# Tuning a minibinder against a Sinorhizobium ATP-dependent carboligase

The surface this binder covered on its target, an ATP-dependent carboligase from Sinorhizobium, was a helical stretch mixing leucines with polar and acidic side chains, plus the neighboring strands and loops. All structures and outcomes here were computed, and none was checked by experiment.

Target sequence: MNKCKRRASFVILGFEPSIVPGTIGRLLLAARKGEGLGYVGGCGTGWTEDLSRELRQLLEGIATKTPAVDLKGRGPVFTEPLLVAEIAYSAWTEDGKLRHPSLKGIRERADDATIYELNSSAHIQRGHSVHVSRQRGRPTEEASGVTA

Starting binder, 64 residues: PFHLSPRTIRRVAAVLYRKNGGDPRATARDLRRIVADYEFINYYFAGALSGEAEEYYRRYRRRQ

Each trial made replacements in the working design, meaning the best binder up to that point, and was compared with it.

## Trial 1: F2R and R11Q

Binder F2, in the N-terminal loop, lay against target L51, E54, L55 and L58, while R11 in helix 1 rested on target L82. Carrying both replacements, the predicted complex appeared far less stable, and the binder could not be placed reliably. Putting a charge among leucines was a plausible cause, though R11Q may have contributed.

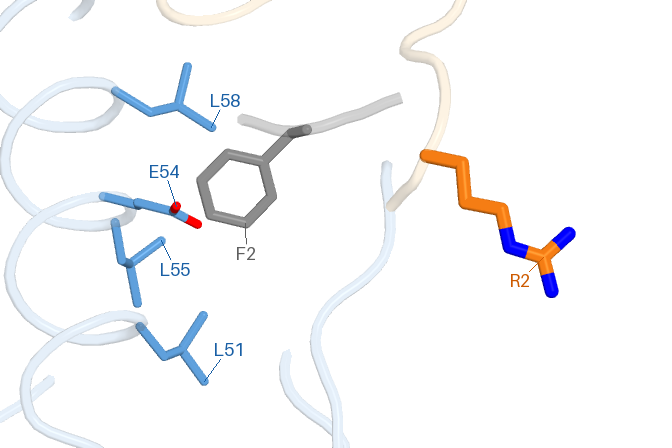
F2R beside target L51, E54, L55 and L58, with the old side chain gray, the new one orange and target residues blue. Here and below, any dashes link polar atoms that lie close in one sampled model; the text goes by what most predictions agree on, which may be fewer bonds.

## Trial 2: L4E

Binder L4, in the same loop, only grazed target E108. L4E, placed in the working design, shifted predicted binding very unfavorably. No dependable pose emerged. Repulsion between the glutamates is possible, but such a faint original contact explains little.

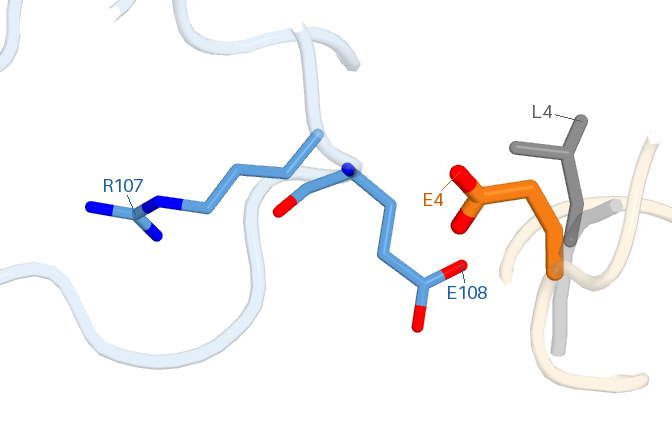
L4E near target R107 and E108.

## Trial 3: L16N

Binder L16 in helix 1 sat against target G61. Relative to the working design, L16N seemed to disfavor modelled complex formation. The asparagine merely brushed target Q57, binder V15 left target I62, and binder K19 lost its hydrogen bond to the target's E60 backbone. Glycine leaves a bare patch of helix, which a longer nonpolar side chain probably covers better.

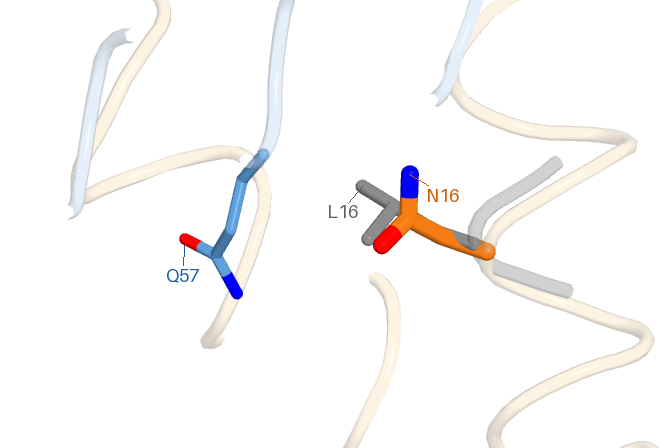
L16N near target Q57.

## Trial 4: R11N and K19A

In helix 1, binder R11 leaned on target L82 and K19 hydrogen-bonded to the backbone of target E60. Binding-wise, the variant was predicted to be severely impaired. It had no trustworthy placement. Both replacements shortened a side chain and removed positive charge facing a partly acidic surface, and their effects could not be separated.

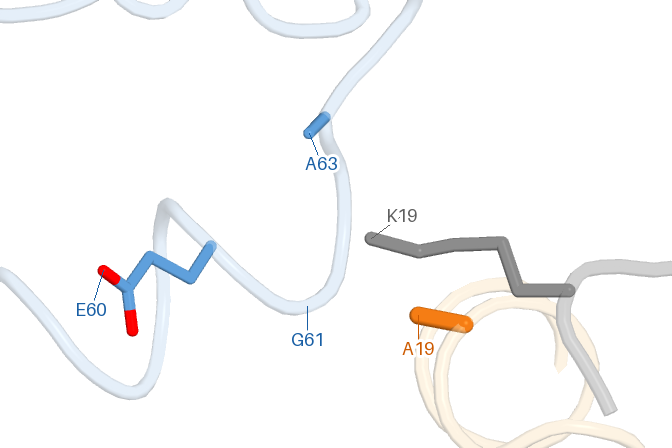
K19A near target E60, G61 and A63.

## Trial 5: R7E and I34Q

Binder R7 in helix 1 lightly touched target A110, and I34 in helix 2 nestled against target Q57 and L58. The replacements sharply reduced predicted affinity. The pose became uncertain. Glutamine may have been too polar for L58, or the charge reversal may have been costly.

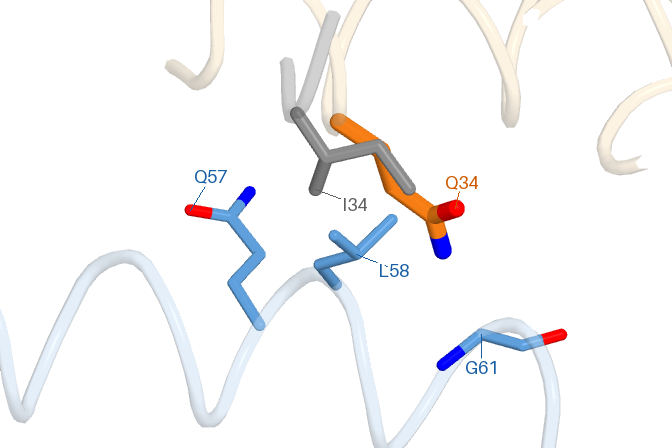
I34Q near target Q57, L58 and G61.

## Trial 6: F2L

This trial changed only binder F2, the ring over target L51, E54, L55 and L58. The F2L binder was a much weaker predicted hit than the working design. It could not be positioned with confidence. Since leucine is also nonpolar, the starting pose apparently depended on the ring's size or shape.

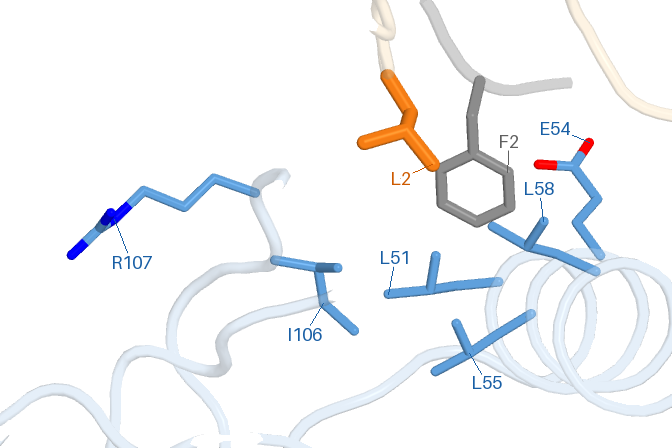
F2L near target L51, E54, L55, L58, I106 and R107.

## Trial 7: D37L

Binder D37 in helix 2 had no persistent contact with the target. Carrying D37L, the modelled complex appeared far more stable, and this became the working design.

The leucine settled against target E54, Q57 and L58, and the pose shifted. Binder I34 gained target G61 and binder Y38 reached target L83 and I106, while binder F2 let go of target L51, E54 and L55. Removing a negative charge near E54 and adding nonpolar surface beside L58 probably let helix 2 take over from the loop.

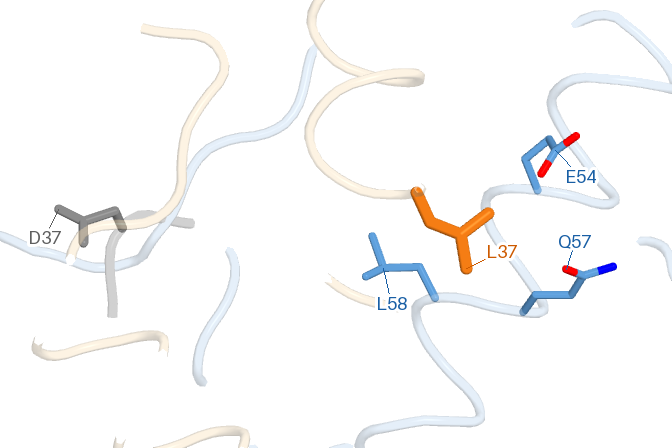
D37L beside target E54, Q57 and L58.

## Trial 8: I34F and F40R

In helix 2, binder I34 now touched target L58 and G61, and F40 lay against target E54. Together, the replacements shifted predicted binding favorably, and both were carried forward.

Binder F34 contacted target L58 and I62, and R40 formed a salt bridge with target E54. A ring against aliphatic residues and a positive charge against an acid both make chemical sense, but neither replacement was tested alone.

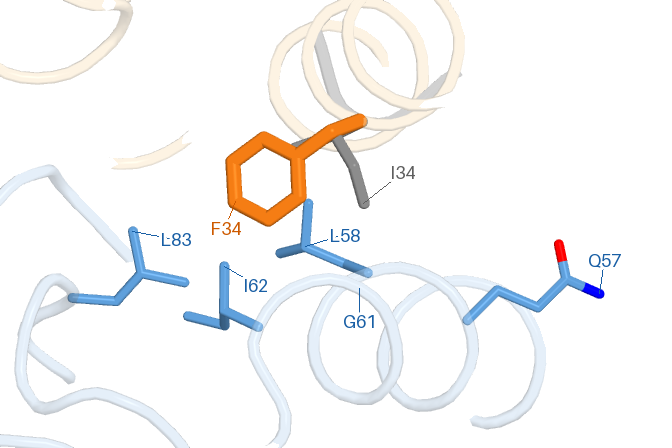
I34F among target Q57, L58, G61, I62 and L83.

## Trial 9: R10A

Binder R10 in helix 1 made no lasting target contact. R10A seemed to leave predicted complex formation unaffected and was not kept. Alanine made no contact either, suggesting this position lay outside the interface.

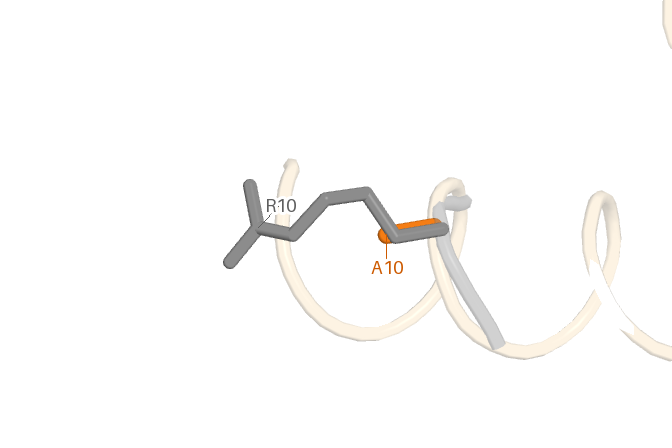
R10A, with no target residue close enough to draw.

## Trial 10: L37I

Binder L37 rested on target E54, Q57 and L58. Predicted binding of the L37I variant was essentially unchanged, so leucine stayed. Isoleucine touched the same residues, implying that nonpolar bulk mattered more here than where the side chain branched.

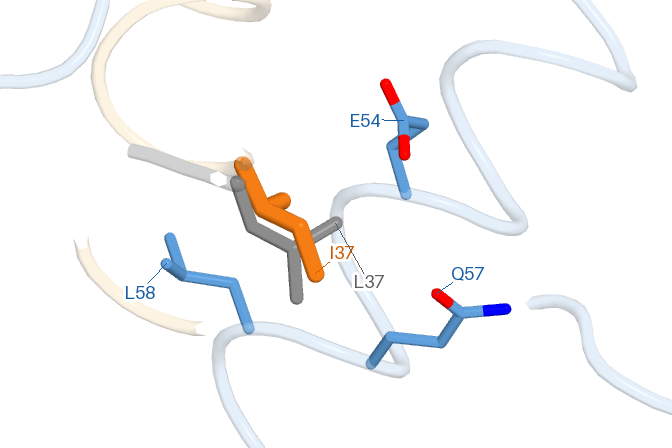
L37I beside target E54, Q57 and L58.

## Trial 11: Y38K and I41P

In helix 2, binder Y38 lay against target L83, I106 and R107 and hydrogen-bonded to the target's E108 backbone. Binder I41 fitted among target L51, E54, L55, L58 and I106. The pair greatly reduced predicted affinity. No credible pose remained. Proline tends to disrupt helices, and lysine suits a nonpolar site poorly, so either could have been responsible.

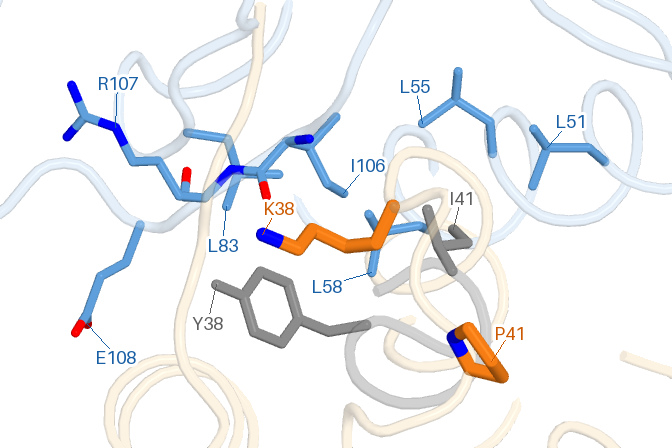
I41P and Y38K near target L51, L55, L58, L83, I106, R107 and E108.

## Trial 12: K19A and I41V

Binder K19 hydrogen-bonded to the target's E60 backbone, and I41 touched target L51, E54, L55, L58 and I106. The variant was a comparable predicted hit, and the working design stood.

Alanine lost the hydrogen bond, valine kept only target L51, E54 and I106, and binder Y38 slipped off I106. This design apparently could spare the lysine and tolerate a smaller nonpolar residue at 41.

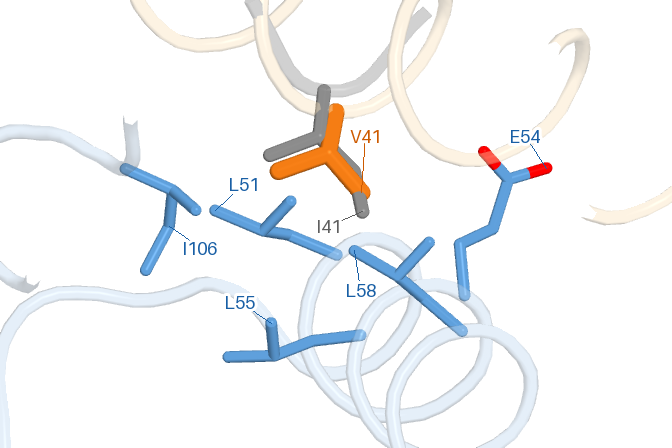
I41V near target L51, E54, L55, L58 and I106.

## Trial 13: L16M

Binder L16 still covered target G61. Carrying L16M, the computed complex appeared as stable as before, and the replacement was not adopted. Methionine maintained the contact. Set beside asparagine's result, this suggested a preference for a fairly long nonpolar side chain.

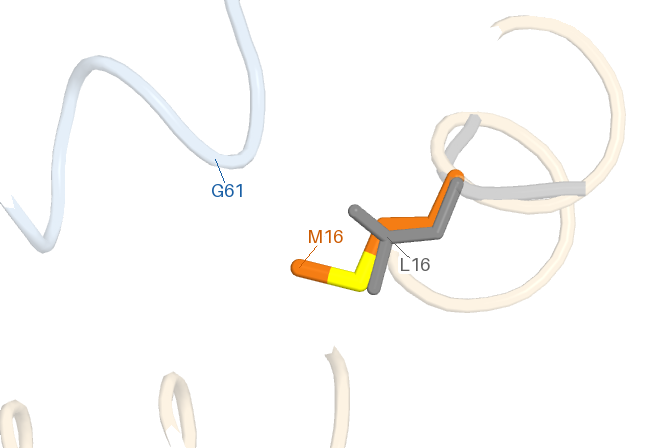
L16M beside target G61.

## Trial 14: F45L

Binder F45 in helix 2 touched target L51 and the strand residues L103, K104 and G105. F45L left predicted binding about where it was, so phenylalanine stayed. Leucine lost K104 but held the others, and presumably covered enough nonpolar surface without a ring.

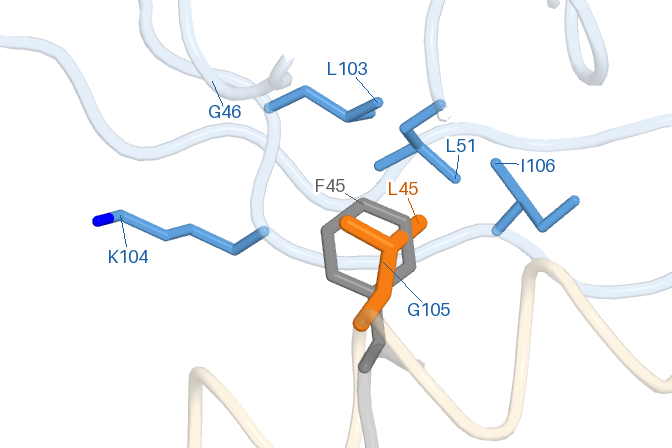
F45L near target G46, L51, L103, K104, G105 and I106.

## Trial 15: V15Y and Y38T

Binder V15 in helix 1 contacted target I62 and E80, while Y38 lay on target L83, I106 and R107 and bonded to the E108 backbone. The pair seemed to strongly disfavor modelled complex formation.

Binder Y15 kept target I62 and hydrogen-bonded to the target's A63 backbone, but T38 only skimmed target L58. Binder L4 gained target E108, and binder L16 lost target G61. Losing the tyrosine's reach to the strands was a likely cause, although added bulk at 15 could also have hurt.

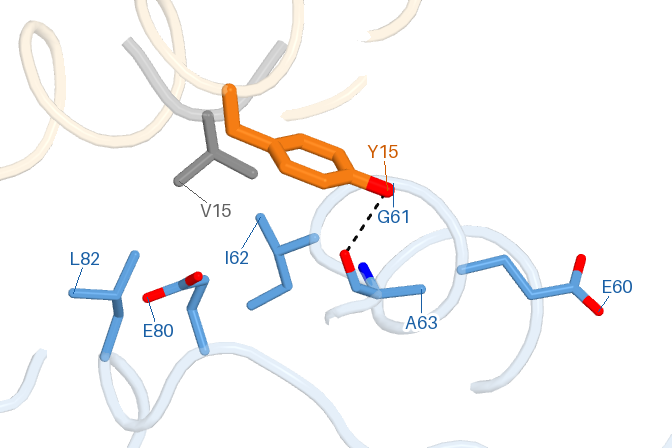
V15Y near target E60, G61, I62, A63, E80 and L82.

## Trial 16: Y44W

Binder Y44 in helix 2 leaned on target L51. Binding-wise, Y44W was predicted to change little, and it was not retained. Tryptophan kept L51 and also reached target T48, so there was evidently room for a larger ring but little benefit.

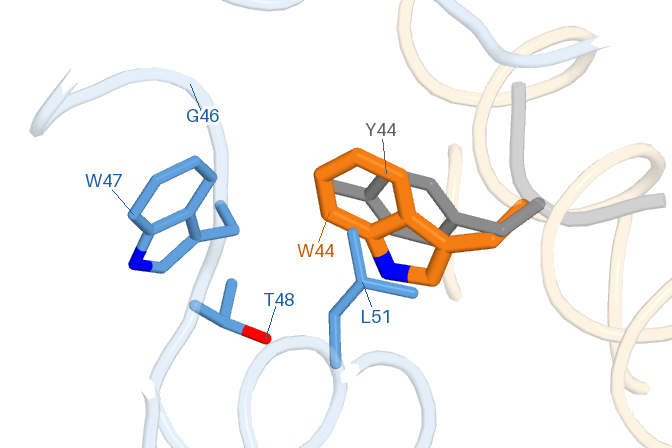
Y44W near target G46, W47, T48 and L51.

## Trial 17: I41M and F45S

Binder I41 touched target L51, E54, L55, L58 and I106, and F45 spanned target L51, L103, K104 and G105. These replacements reduced predicted affinity.

Methionine kept all its partners except I106, while serine had no consistent contact. Binder Y38 also lost target I106, though it gained contact with target E108. Uncovering the nonpolar patch at 45 was the likelier problem, but the pairing left that unproven.

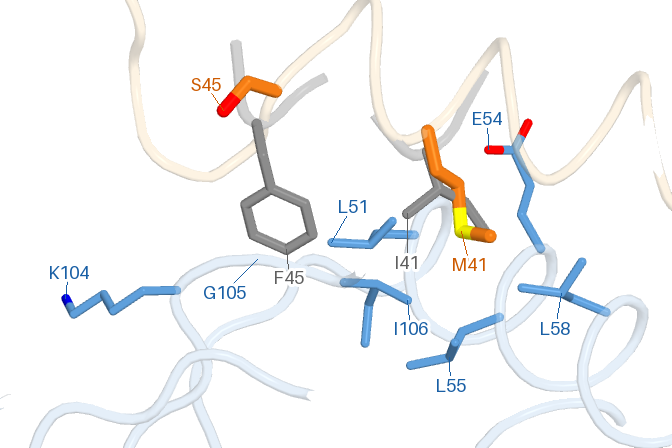
I41M and F45S near target L51, E54, L55, L58, K104, G105 and I106.

## Trial 18: E52D

Binder E52 in helix 3 had no regular target partner. The E52D binder was a comparable predicted hit and was not carried forward. Aspartate also stayed clear of the target, as expected for a conservative change away from the interface. Binder Y44 picked up target T48, with no evident gain.

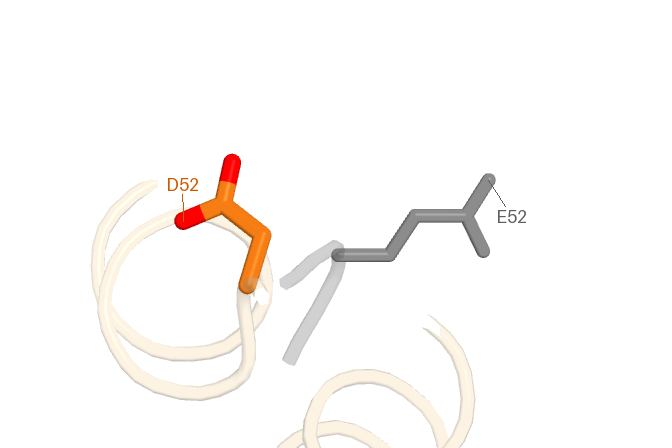
E52D, with no target residue close enough to draw.

## Trial 19: L4E and R40N

Binder L4 grazed target E108, and R40 formed the salt bridge with target E54. Carrying both replacements, the predicted complex appeared less stable, so neither was kept.

Binder E4 made no sustained contact, N40 offered only a hydrogen bond to target E54, and binder K19 gained one to the target's G61 backbone. Losing the charge pair may have mattered, but L4E alone had already hurt the starting design.

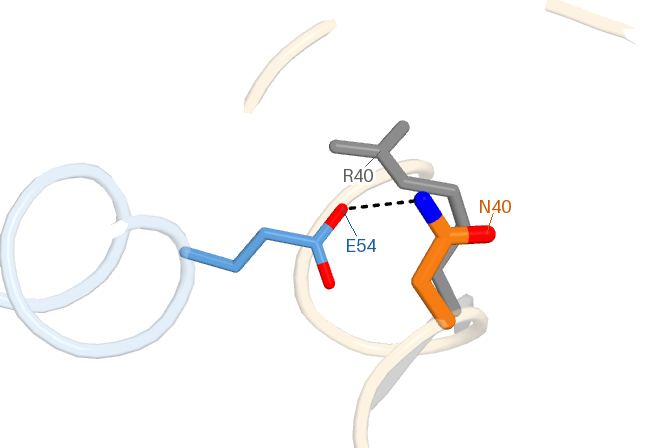
R40N beside target E54.

## What this target wants from a binder

The best design overall came from trial 8 and carried I34F, D37L and F40R. Its interface was confidently modelled, and its predicted binding was far better than the starting binder's.

Final sequence: PFHLSPRTIRRVAAVLYRKNGGDPRATARDLRRFVALYERINYYFAGALSGEAEEYYRRYRRRQ

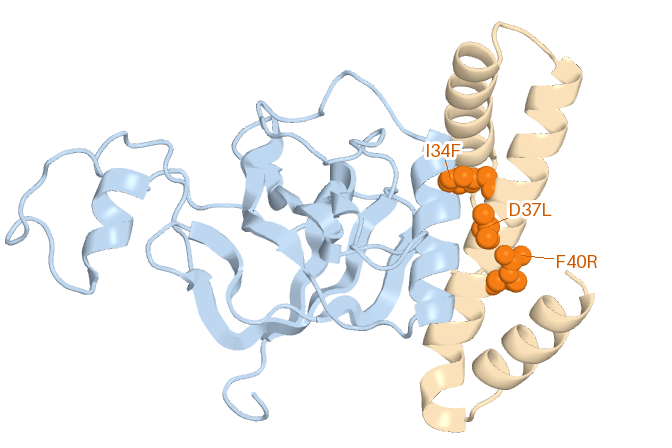
The final complex, with the target pale blue, the binder pale orange and side chains that differ from the start as orange spheres.

The predictions favor a nonpolar face on binder helix 2, laid across target L51, L55, L58 and I62 and the adjacent strands. The clearest gain came at binder position 37, where leucine or isoleucine suited the surface around target L58. Around it, the favored design had phenylalanine at 34, tyrosine reaching the strands from 38, isoleucine or valine at 41, an aromatic at 44, and phenylalanine or leucine at 45. In helix 1, leucine or methionine at 16 covered target G61.

Polar contacts bordered this core. Binder R40 paired with target E54, binder R18 with target E80, and binder S5 and T8 hydrogen-bonded to target E108, though none was tested in isolation. Binder positions 10 and 52 tolerated the changes tried.

The predictions argue against aspartate at binder position 37, asparagine at 16 and glutamate at 4. Proline within helix 2, polar residues at 34 or 45, and losing Y38 or R11 also look risky, on the weaker evidence of paired replacements. Binder F2 was crucial to the starting pose but left the main interface once helix 2 moved in, so a position's importance is worth reassessing whenever the pose shifts.